The target was serine acetyltransferase from Pseudomonadota.

Target sequence: MAPVLLYRFGSITSNFKIYPLGSLFSLLNRLLFGIEISRFCKIGPGLCIPHPMGVIIGANSIGSNCIIFQGVTIGSKEIDFPVIRKLRPTIGNNVVIGAGAKILGGIYIADDTTIGANAVVTRDILEGGFTYVGIPATRLENND

Starting nanobody sequence: EVQLVESGGGLVQAGGSLRLSCVASGIDIEDTAVAWYRQPPGNERDWVATIKDDRTAYADSVKGRFTVSRDNAKNTLYLQMNSLEPEDTATYYCWDYYDMIWGQGTLVTVSS

Backbone model:
Amino acid sequence: MAPVLLYRFGSITSNFKIYPLGSLFSLLNRLLFGIEISRFCKIGPGLCIPHPMGVIIGANSIGSNCIIFQGVTIGSKEIDFPVIRKLRPTIGNNVVIGAGAKILGGIYIADDTTIGANAVVTRDILEGGFTYVGIPATRLENND
Amino acid sequence: EVQLVESGGGLVQAGGSLRLSCVASGIDIEDTAVAWYRQPPGNERDWVATIKDDRTAYADSVKGRFTVSRDNAKNTLYLQMNSLEPEDTATYYCWDYYDMIWGQGTLVTVSS
């Protein structure tokens, strides 16, 4: 909860062209909580990060009511300075991302997707409501 | 400023067809994932269909009846709705996942 508030303050400072202050909020997040959130990532309401340690969020956007556990990396496969949005993930609504998962590249993750712990997702998930696990991540077959 | 403007809604009889349009400005829809959602009267918004990089996905309730497409030259997202049922009655919205922007919606009413 607190790391998301620091992110939102950093985002606000960018909107008002107070860039040095925004960088300070990002630094405080790293020092206090062990989390890195791109200030250019758009994050919807209700994001919950129960254990922020080791979380790196370099997505284009994250929808509403998502849950991201510790050690999750969301970002491009390559260094993109300046930010190249085609190289970064886009996360839908109500997505749960299990501890240690890696979501990499210019991919889209559909609403209501569950990503299992330590899964590596490098391909689009366009149909929601399913759980993906493994390296590389594949859909679990679950009829019940 | 990113804007999405839906159109094409109206009253149609069950079994009929309707095509919705969503014109985008301020962003190229080719560069993002865009989707249709619908909100039935008195209910929450439900996902309908998504398109990204010429790949498409559909909710189970509309598979085989609805087709999402886009025209990149016109920066327009389409939803072709066939074999309409009264349960398809809703306000239909387009959504830009990158910018997290909704359109204003267009009402579709399917009479029995």

All structures and effects were predicted by computation, and none was measured by experiment.

## Candidate 1: p.Arg55Asp

Arg55, in the binder's CDR2, formed a salt bridge with target Asp124. The p.Arg55Asp change was predicted to leave affinity essentially unaltered, so the starting design remained the reference, the best design so far. Asp55 put a negative charge beside that of Asp124. Tolerance of this reversal suggested that the bridge contributed little.

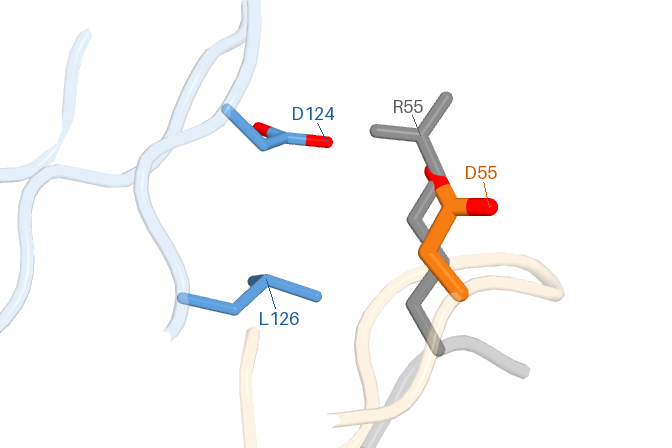
The p.Arg55Asp site, with the old side chain gray, the new one orange, and target Asp124 and Leu126 blue. These views use one predicted model apiece and draw its polar contacts as dashes; the description keeps to bonds found in a majority of the models.

## Candidate 2: p.Asp28Asn

Asp28, in CDR1, had no lasting contact with the target. There was reason to expect that p.Asp28Asn made binding neither stronger nor weaker, and it was not kept. Asn28 also found no partner, which probably explained why removing the charge mattered little.

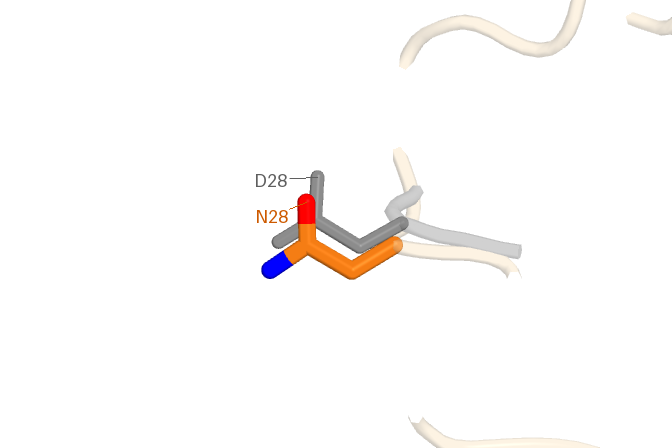
The p.Asp28Asn site, with no target residue near enough to draw.

## Candidate 3: p.Asp31Phe

CDR1 residue Asp31 lay against target Lys86 and formed a salt bridge with it. In the predictions, p.Asp31Phe appeared neutral, and the reference stood. Phe31 still touched Lys86, but the bridge was gone, as was that between binder Arg55 and target Asp124. Contact between the ring and the lysine's hydrocarbon stem may have compensated.

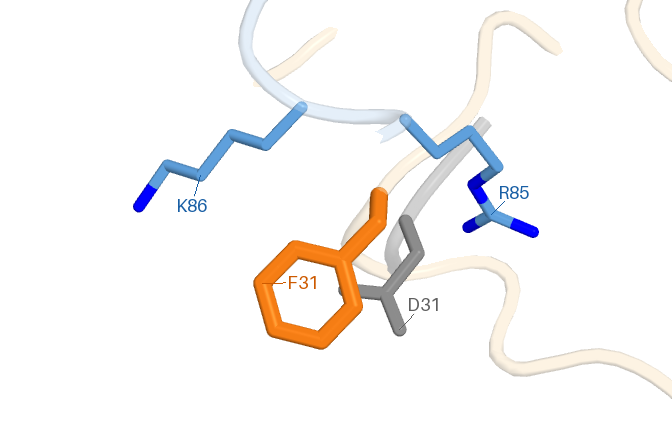
The p.Asp31Phe site with target Arg85 and Lys86.

## Candidate 4: p.Ala33Val

Ala33, in CDR1, rested against target Tyr108. Next to the reference, the p.Ala33Val variant was predicted to bind better, and it became the new reference. Val33 met the same tyrosine, while binder Arg55 gained packing against target Asp124. Valine's two additional carbons probably covered the aromatic side chain more fully.

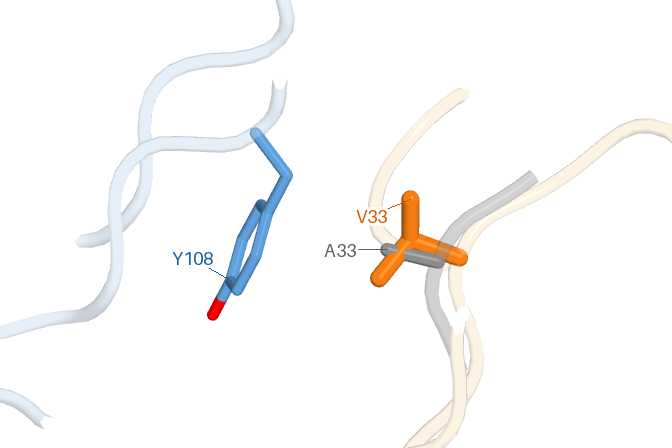
The p.Ala33Val site with target Tyr108.

## Candidate 5: p.Ala57Arg

Ala57, in CDR2, touched target Leu126. With p.Ala57Arg, modelled engagement with the target likely faded, and the mutation was dropped. Arg57 reached target Leu126 and Glu127 without forming a salt bridge, and binder Lys63 lost its bridge to Glu127. The long side chain may have disrupted an existing charge pair without replacing it.

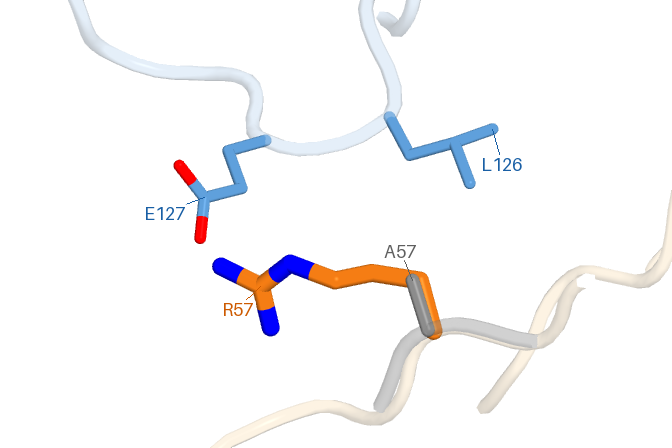
The p.Ala57Arg site with target Leu126 and Glu127.

## Candidate 6: p.Met100Asp

Met100, in CDR3, nestled against target Lys42, Ile43 and Ser61. For the p.Met100Asp variant, binding was expected to be far weaker than that of the reference, which was retained. Asp100 held no stable contact, and the losses elsewhere included the backbone hydrogen bond from binder Tyr97 to target Ser61. A short, charged side chain apparently could not replace methionine's nonpolar packing, and may have unsettled the loop.

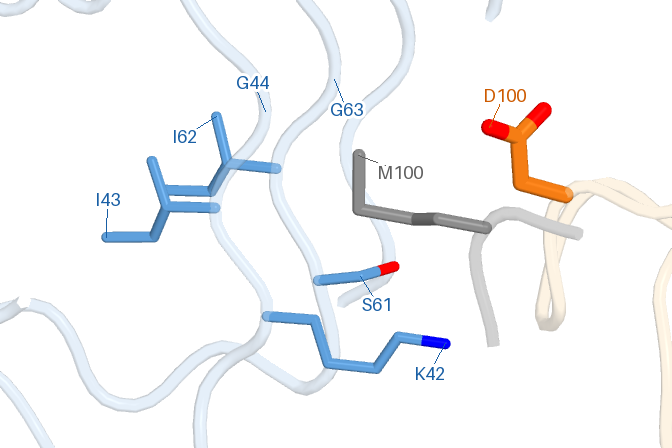
The p.Met100Asp site with target residues including Lys42, Ile43 and Ser61.

## Candidate 7: p.Met100Leu

The same methionine, lying against target Lys42, Ile43 and Ser61, was next replaced by leucine. The p.Met100Leu change increased the binder's predicted affinity and joined Val33 in the reference. Leu100 kept all these partners, and framework residue Tyr37 gained a hydrogen bond to target Asn93. Being hydrophobic but less flexible than methionine, leucine may have filled the site at a smaller cost in freedom of motion.

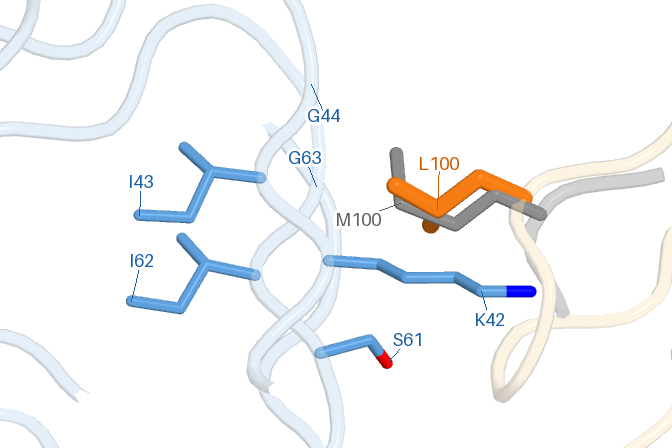
The p.Met100Leu site with target residues including Lys42, Ile43 and Ser61.

## Candidate 8: p.Asp99Ile

Asp99, in CDR3, formed salt bridges with target Lys42 and Arg85. There was reason to expect that p.Asp99Ile weakened binding, so it was discarded. Ile99 merely leaned on Lys42, and a new bridge between binder Asp53 and target Lys86 did not make up the difference. A nonpolar side chain seemed poorly suited to these positively charged neighbours.

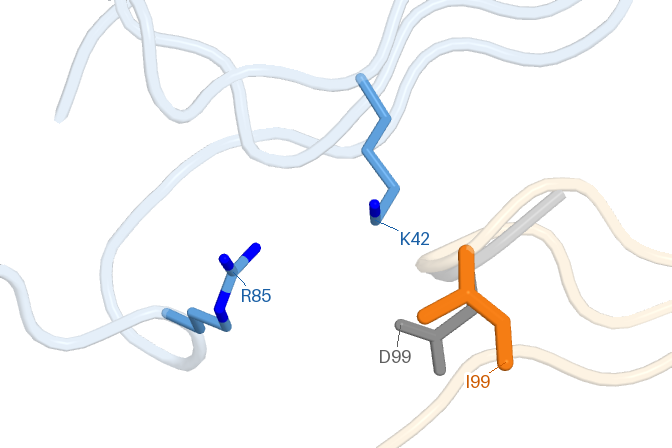
The p.Asp99Ile site with target Lys42 and Arg85.

## Candidate 9: p.Asp99Asn

Binder Asp99, still paired with target Lys42 and Arg85, was changed to its uncharged amide counterpart. By computation, p.Asp99Asn appeared neutral for binding, and the reference kept aspartate. Asn99 only grazed the two target residues. The salt bridges therefore seemed dispensable, and isoleucine's penalty more plausibly came from its branched shape or lack of polarity.

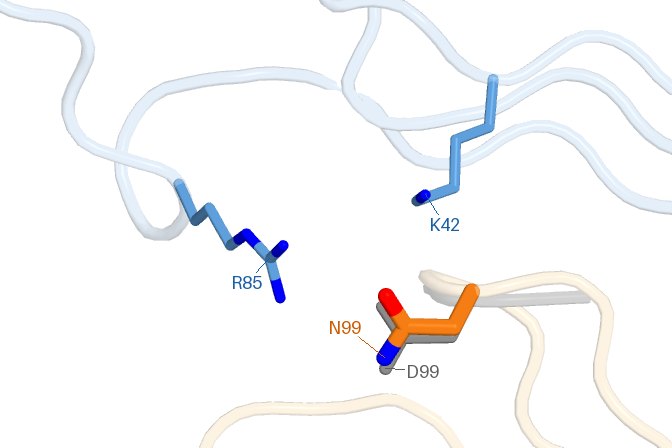
The p.Asp99Asn site with target Lys42 and Arg85.

## Candidate 10: p.Tyr98Asp

Tyr98, in CDR3, lay across target Asn60, Arg85 and Thr90 and made a backbone hydrogen bond to Arg85. Compared with the reference, the p.Tyr98Asp variant was predicted to bind better, and Asp98 was carried forward with Val33 and Leu100. It preserved the backbone bond and traded the ring's packing for a hydrogen bond to Asn60, although binder Leu100 lost contact with target Ser61. A small acidic group probably suited this polar, positively charged patch.

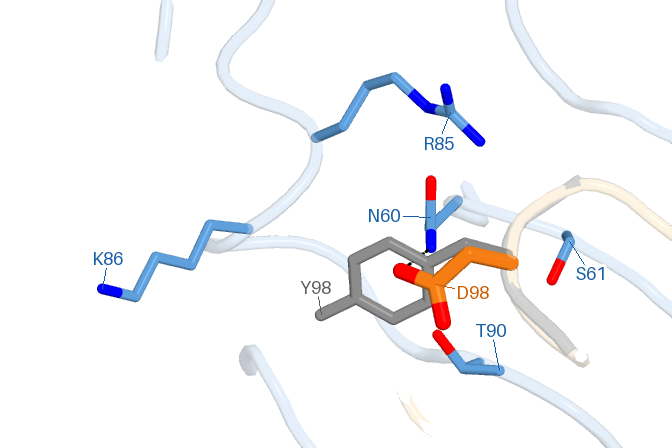
The p.Tyr98Asp site with target Asn60, Ser61, Arg85, Lys86 and Thr90.

## Candidate 11: p.Tyr97Arg

Tyr97, in CDR3, packed against target Gly92, Tyr108 and Asp111, hydrogen-bonded to the latter two, and made a backbone hydrogen bond to target Ser61. With p.Tyr97Arg, predicted engagement likely fell sharply, and tyrosine was retained.

Arg97 kept the links to Ser61 and Tyr108 and formed a salt bridge with Asp111. However, it no longer packed against Gly92 or Asp111, and binder Tyr37 lost its bond to target Asn93. A charge pair seemed a poor substitute for the fit of the flat ring.

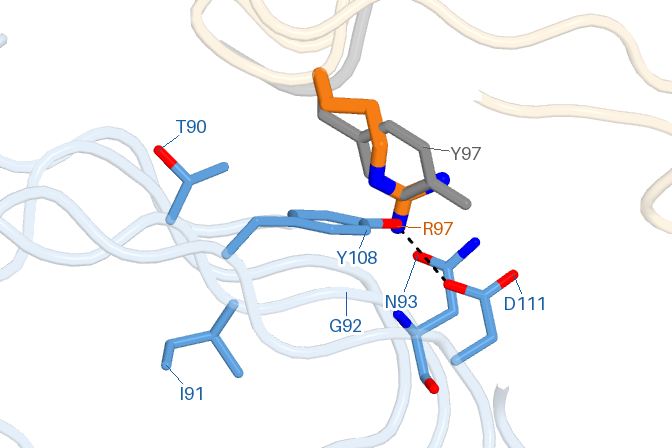
The p.Tyr97Arg site with target residues including Gly92, Tyr108 and Asp111.

## Candidate 12: p.Thr50Ile

Thr50, in CDR2, sat against target Tyr108. Binding of the p.Thr50Ile variant was expected to be weaker than the reference's, and it was set aside. Ile50 still touched Tyr108, while binder Asp53 came near the like charge of target Asp124. That repulsion may have contributed, but the contacts gave no clear explanation.

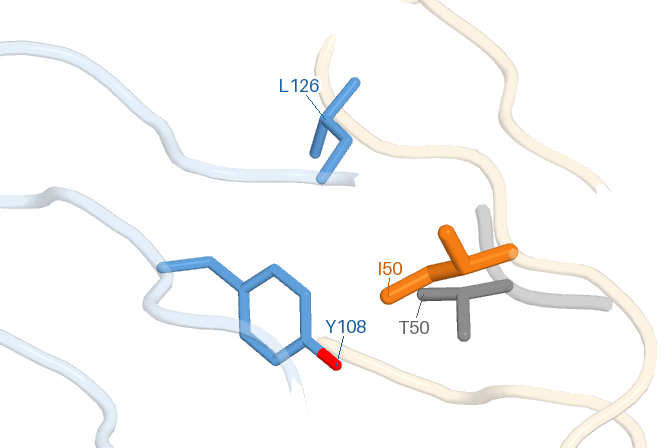
The p.Thr50Ile site with target Tyr108 and Leu126.

## Candidate 13: p.Tyr97Leu

Binder Tyr97, which contacted target Ser61, Gly92, Tyr108 and Asp111, was now replaced by leucine. The p.Tyr97Leu change greatly decreased predicted affinity and was rejected. Leu97 retained only the backbone bond to Ser61 and packing against Tyr108, and binder Tyr37 again lost its bond to target Asn93. Since neither arginine nor leucine sufficed, the site probably depended on tyrosine's combination of ring and hydroxyl.

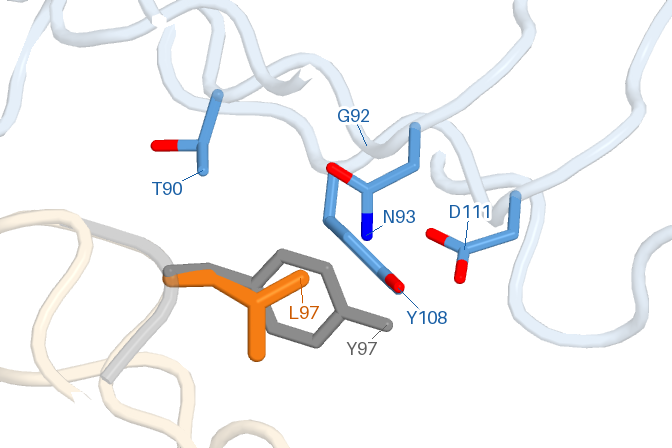
The p.Tyr97Leu site with target residues including Gly92, Tyr108 and Asp111.

## Candidate 14: p.Leu100Ile

In the reference, binder Leu100 touched target Lys42 and Ile43. The p.Leu100Ile variant was predicted to bind worse than that design, so leucine stayed. Ile100 kept Lys42 and reached target Ser61 but lost Ile43. Because the two side chains are isomers, shape was the likely cause: branching nearer the backbone may have prevented the hydrophobic contact with Ile43.

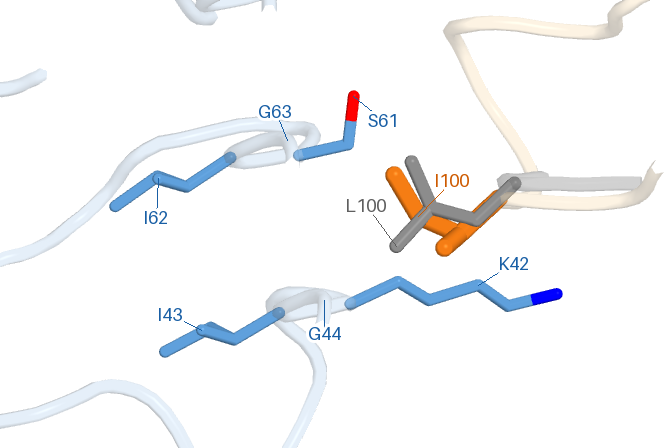
The p.Leu100Ile site with target residues including Lys42, Ile43 and Ser61.

## Candidate 15: p.Asp99Asn

Binder Asp99, bridging to target Lys42 and Arg85, was again changed to asparagine, this time with Asp98 beside it. The p.Asp99Asn variant's modelled engagement likely remained steady, and the reference was unchanged. Asn99 lay against Lys42 and hydrogen-bonded to Arg85, supporting the inference that a small polar residue was enough here.

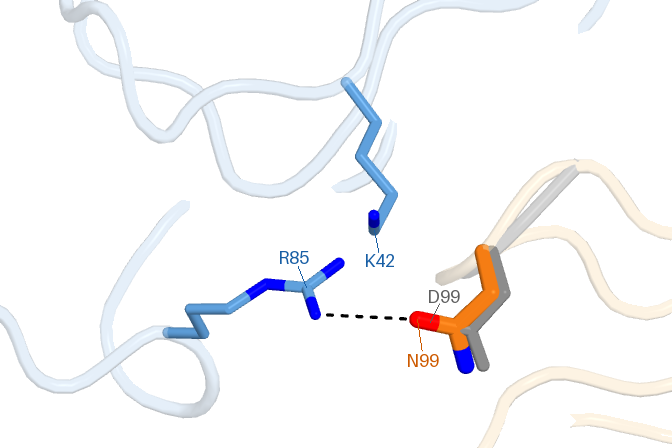
The p.Asp99Asn site with target Lys42 and Arg85.

## Candidate 16: p.Val33Met

Val33, in CDR1, rested against target Tyr108. For the p.Val33Met variant, binding was expected to be much weaker than the reference's, and valine was kept. Met33 touched Tyr108 and extended to target Ala110 and Leu126, and the framework also gained contacts. Yet binder Thr50 parted from Tyr108, and hydrogen bonds were lost from binder Tyr37 to target Asn93 and from binder Lys52 to the backbone of target Gly106. The site apparently had room for valine, whereas methionine displaced its neighbours.

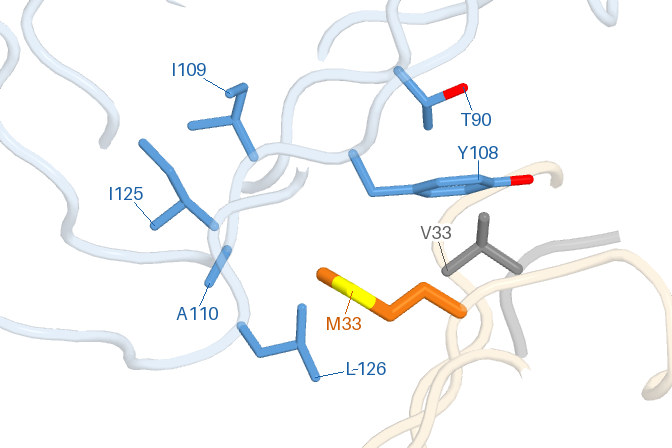
The p.Val33Met site with target residues including Tyr108, Ala110 and Leu126.

## What the predictions favored

The best design was candidate 10, which carried p.Ala33Val, p.Tyr98Asp and p.Met100Leu. It was predicted to bind far better than the starting nanobody, and its interface was modelled with confidence.

Final sequence: EVQLVESGGGLVQAGGSLRLSCVASGIDIEDTVVAWYRQPPGNERDWVATIKDDRTAYADSVKGRFTVSRDNAKNTLYLQMNSLEPEDTATYYCWDYDDLIWGQGTLVTVSS

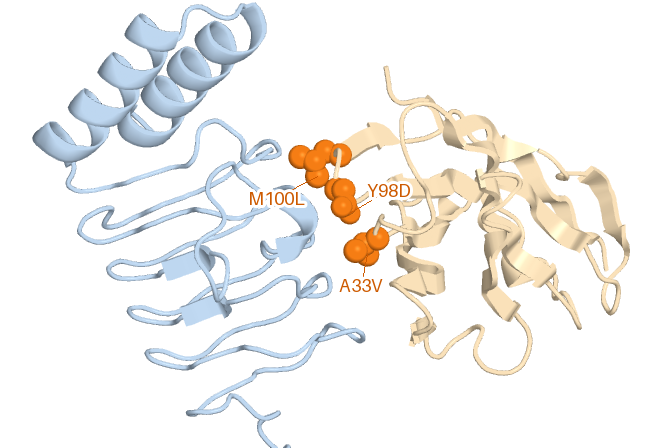
The final complex, with the target pale blue, the binder pale orange, and side chains that differ from the start as orange spheres.

The predictions favored a binder that gripped the target's loops through CDR3. Position 97 did best with tyrosine, set against target Gly92, Tyr108 and Asp111. Position 100 called for a hydrophobic side chain reaching target Lys42 and Ile43, with leucine the best of those tried. Between them, small polar residues suited the surface around target Arg85: aspartate at 98, and aspartate or asparagine at 99. Around target Tyr108, compact side chains were preferred, namely valine at binder position 33 and threonine at 50. Binder positions 28, 31 and 55 each tolerated the one mutation tried.

The predictions argued against added bulk in the form of Met33, Ile50 or Arg57, against arginine or leucine at 97, against isoleucine at 99 or 100, and against aspartate at 100. Overall, they favored side chains that fitted closely and preserved neighbouring hydrogen bonds over those that simply added contacts or charge pairs.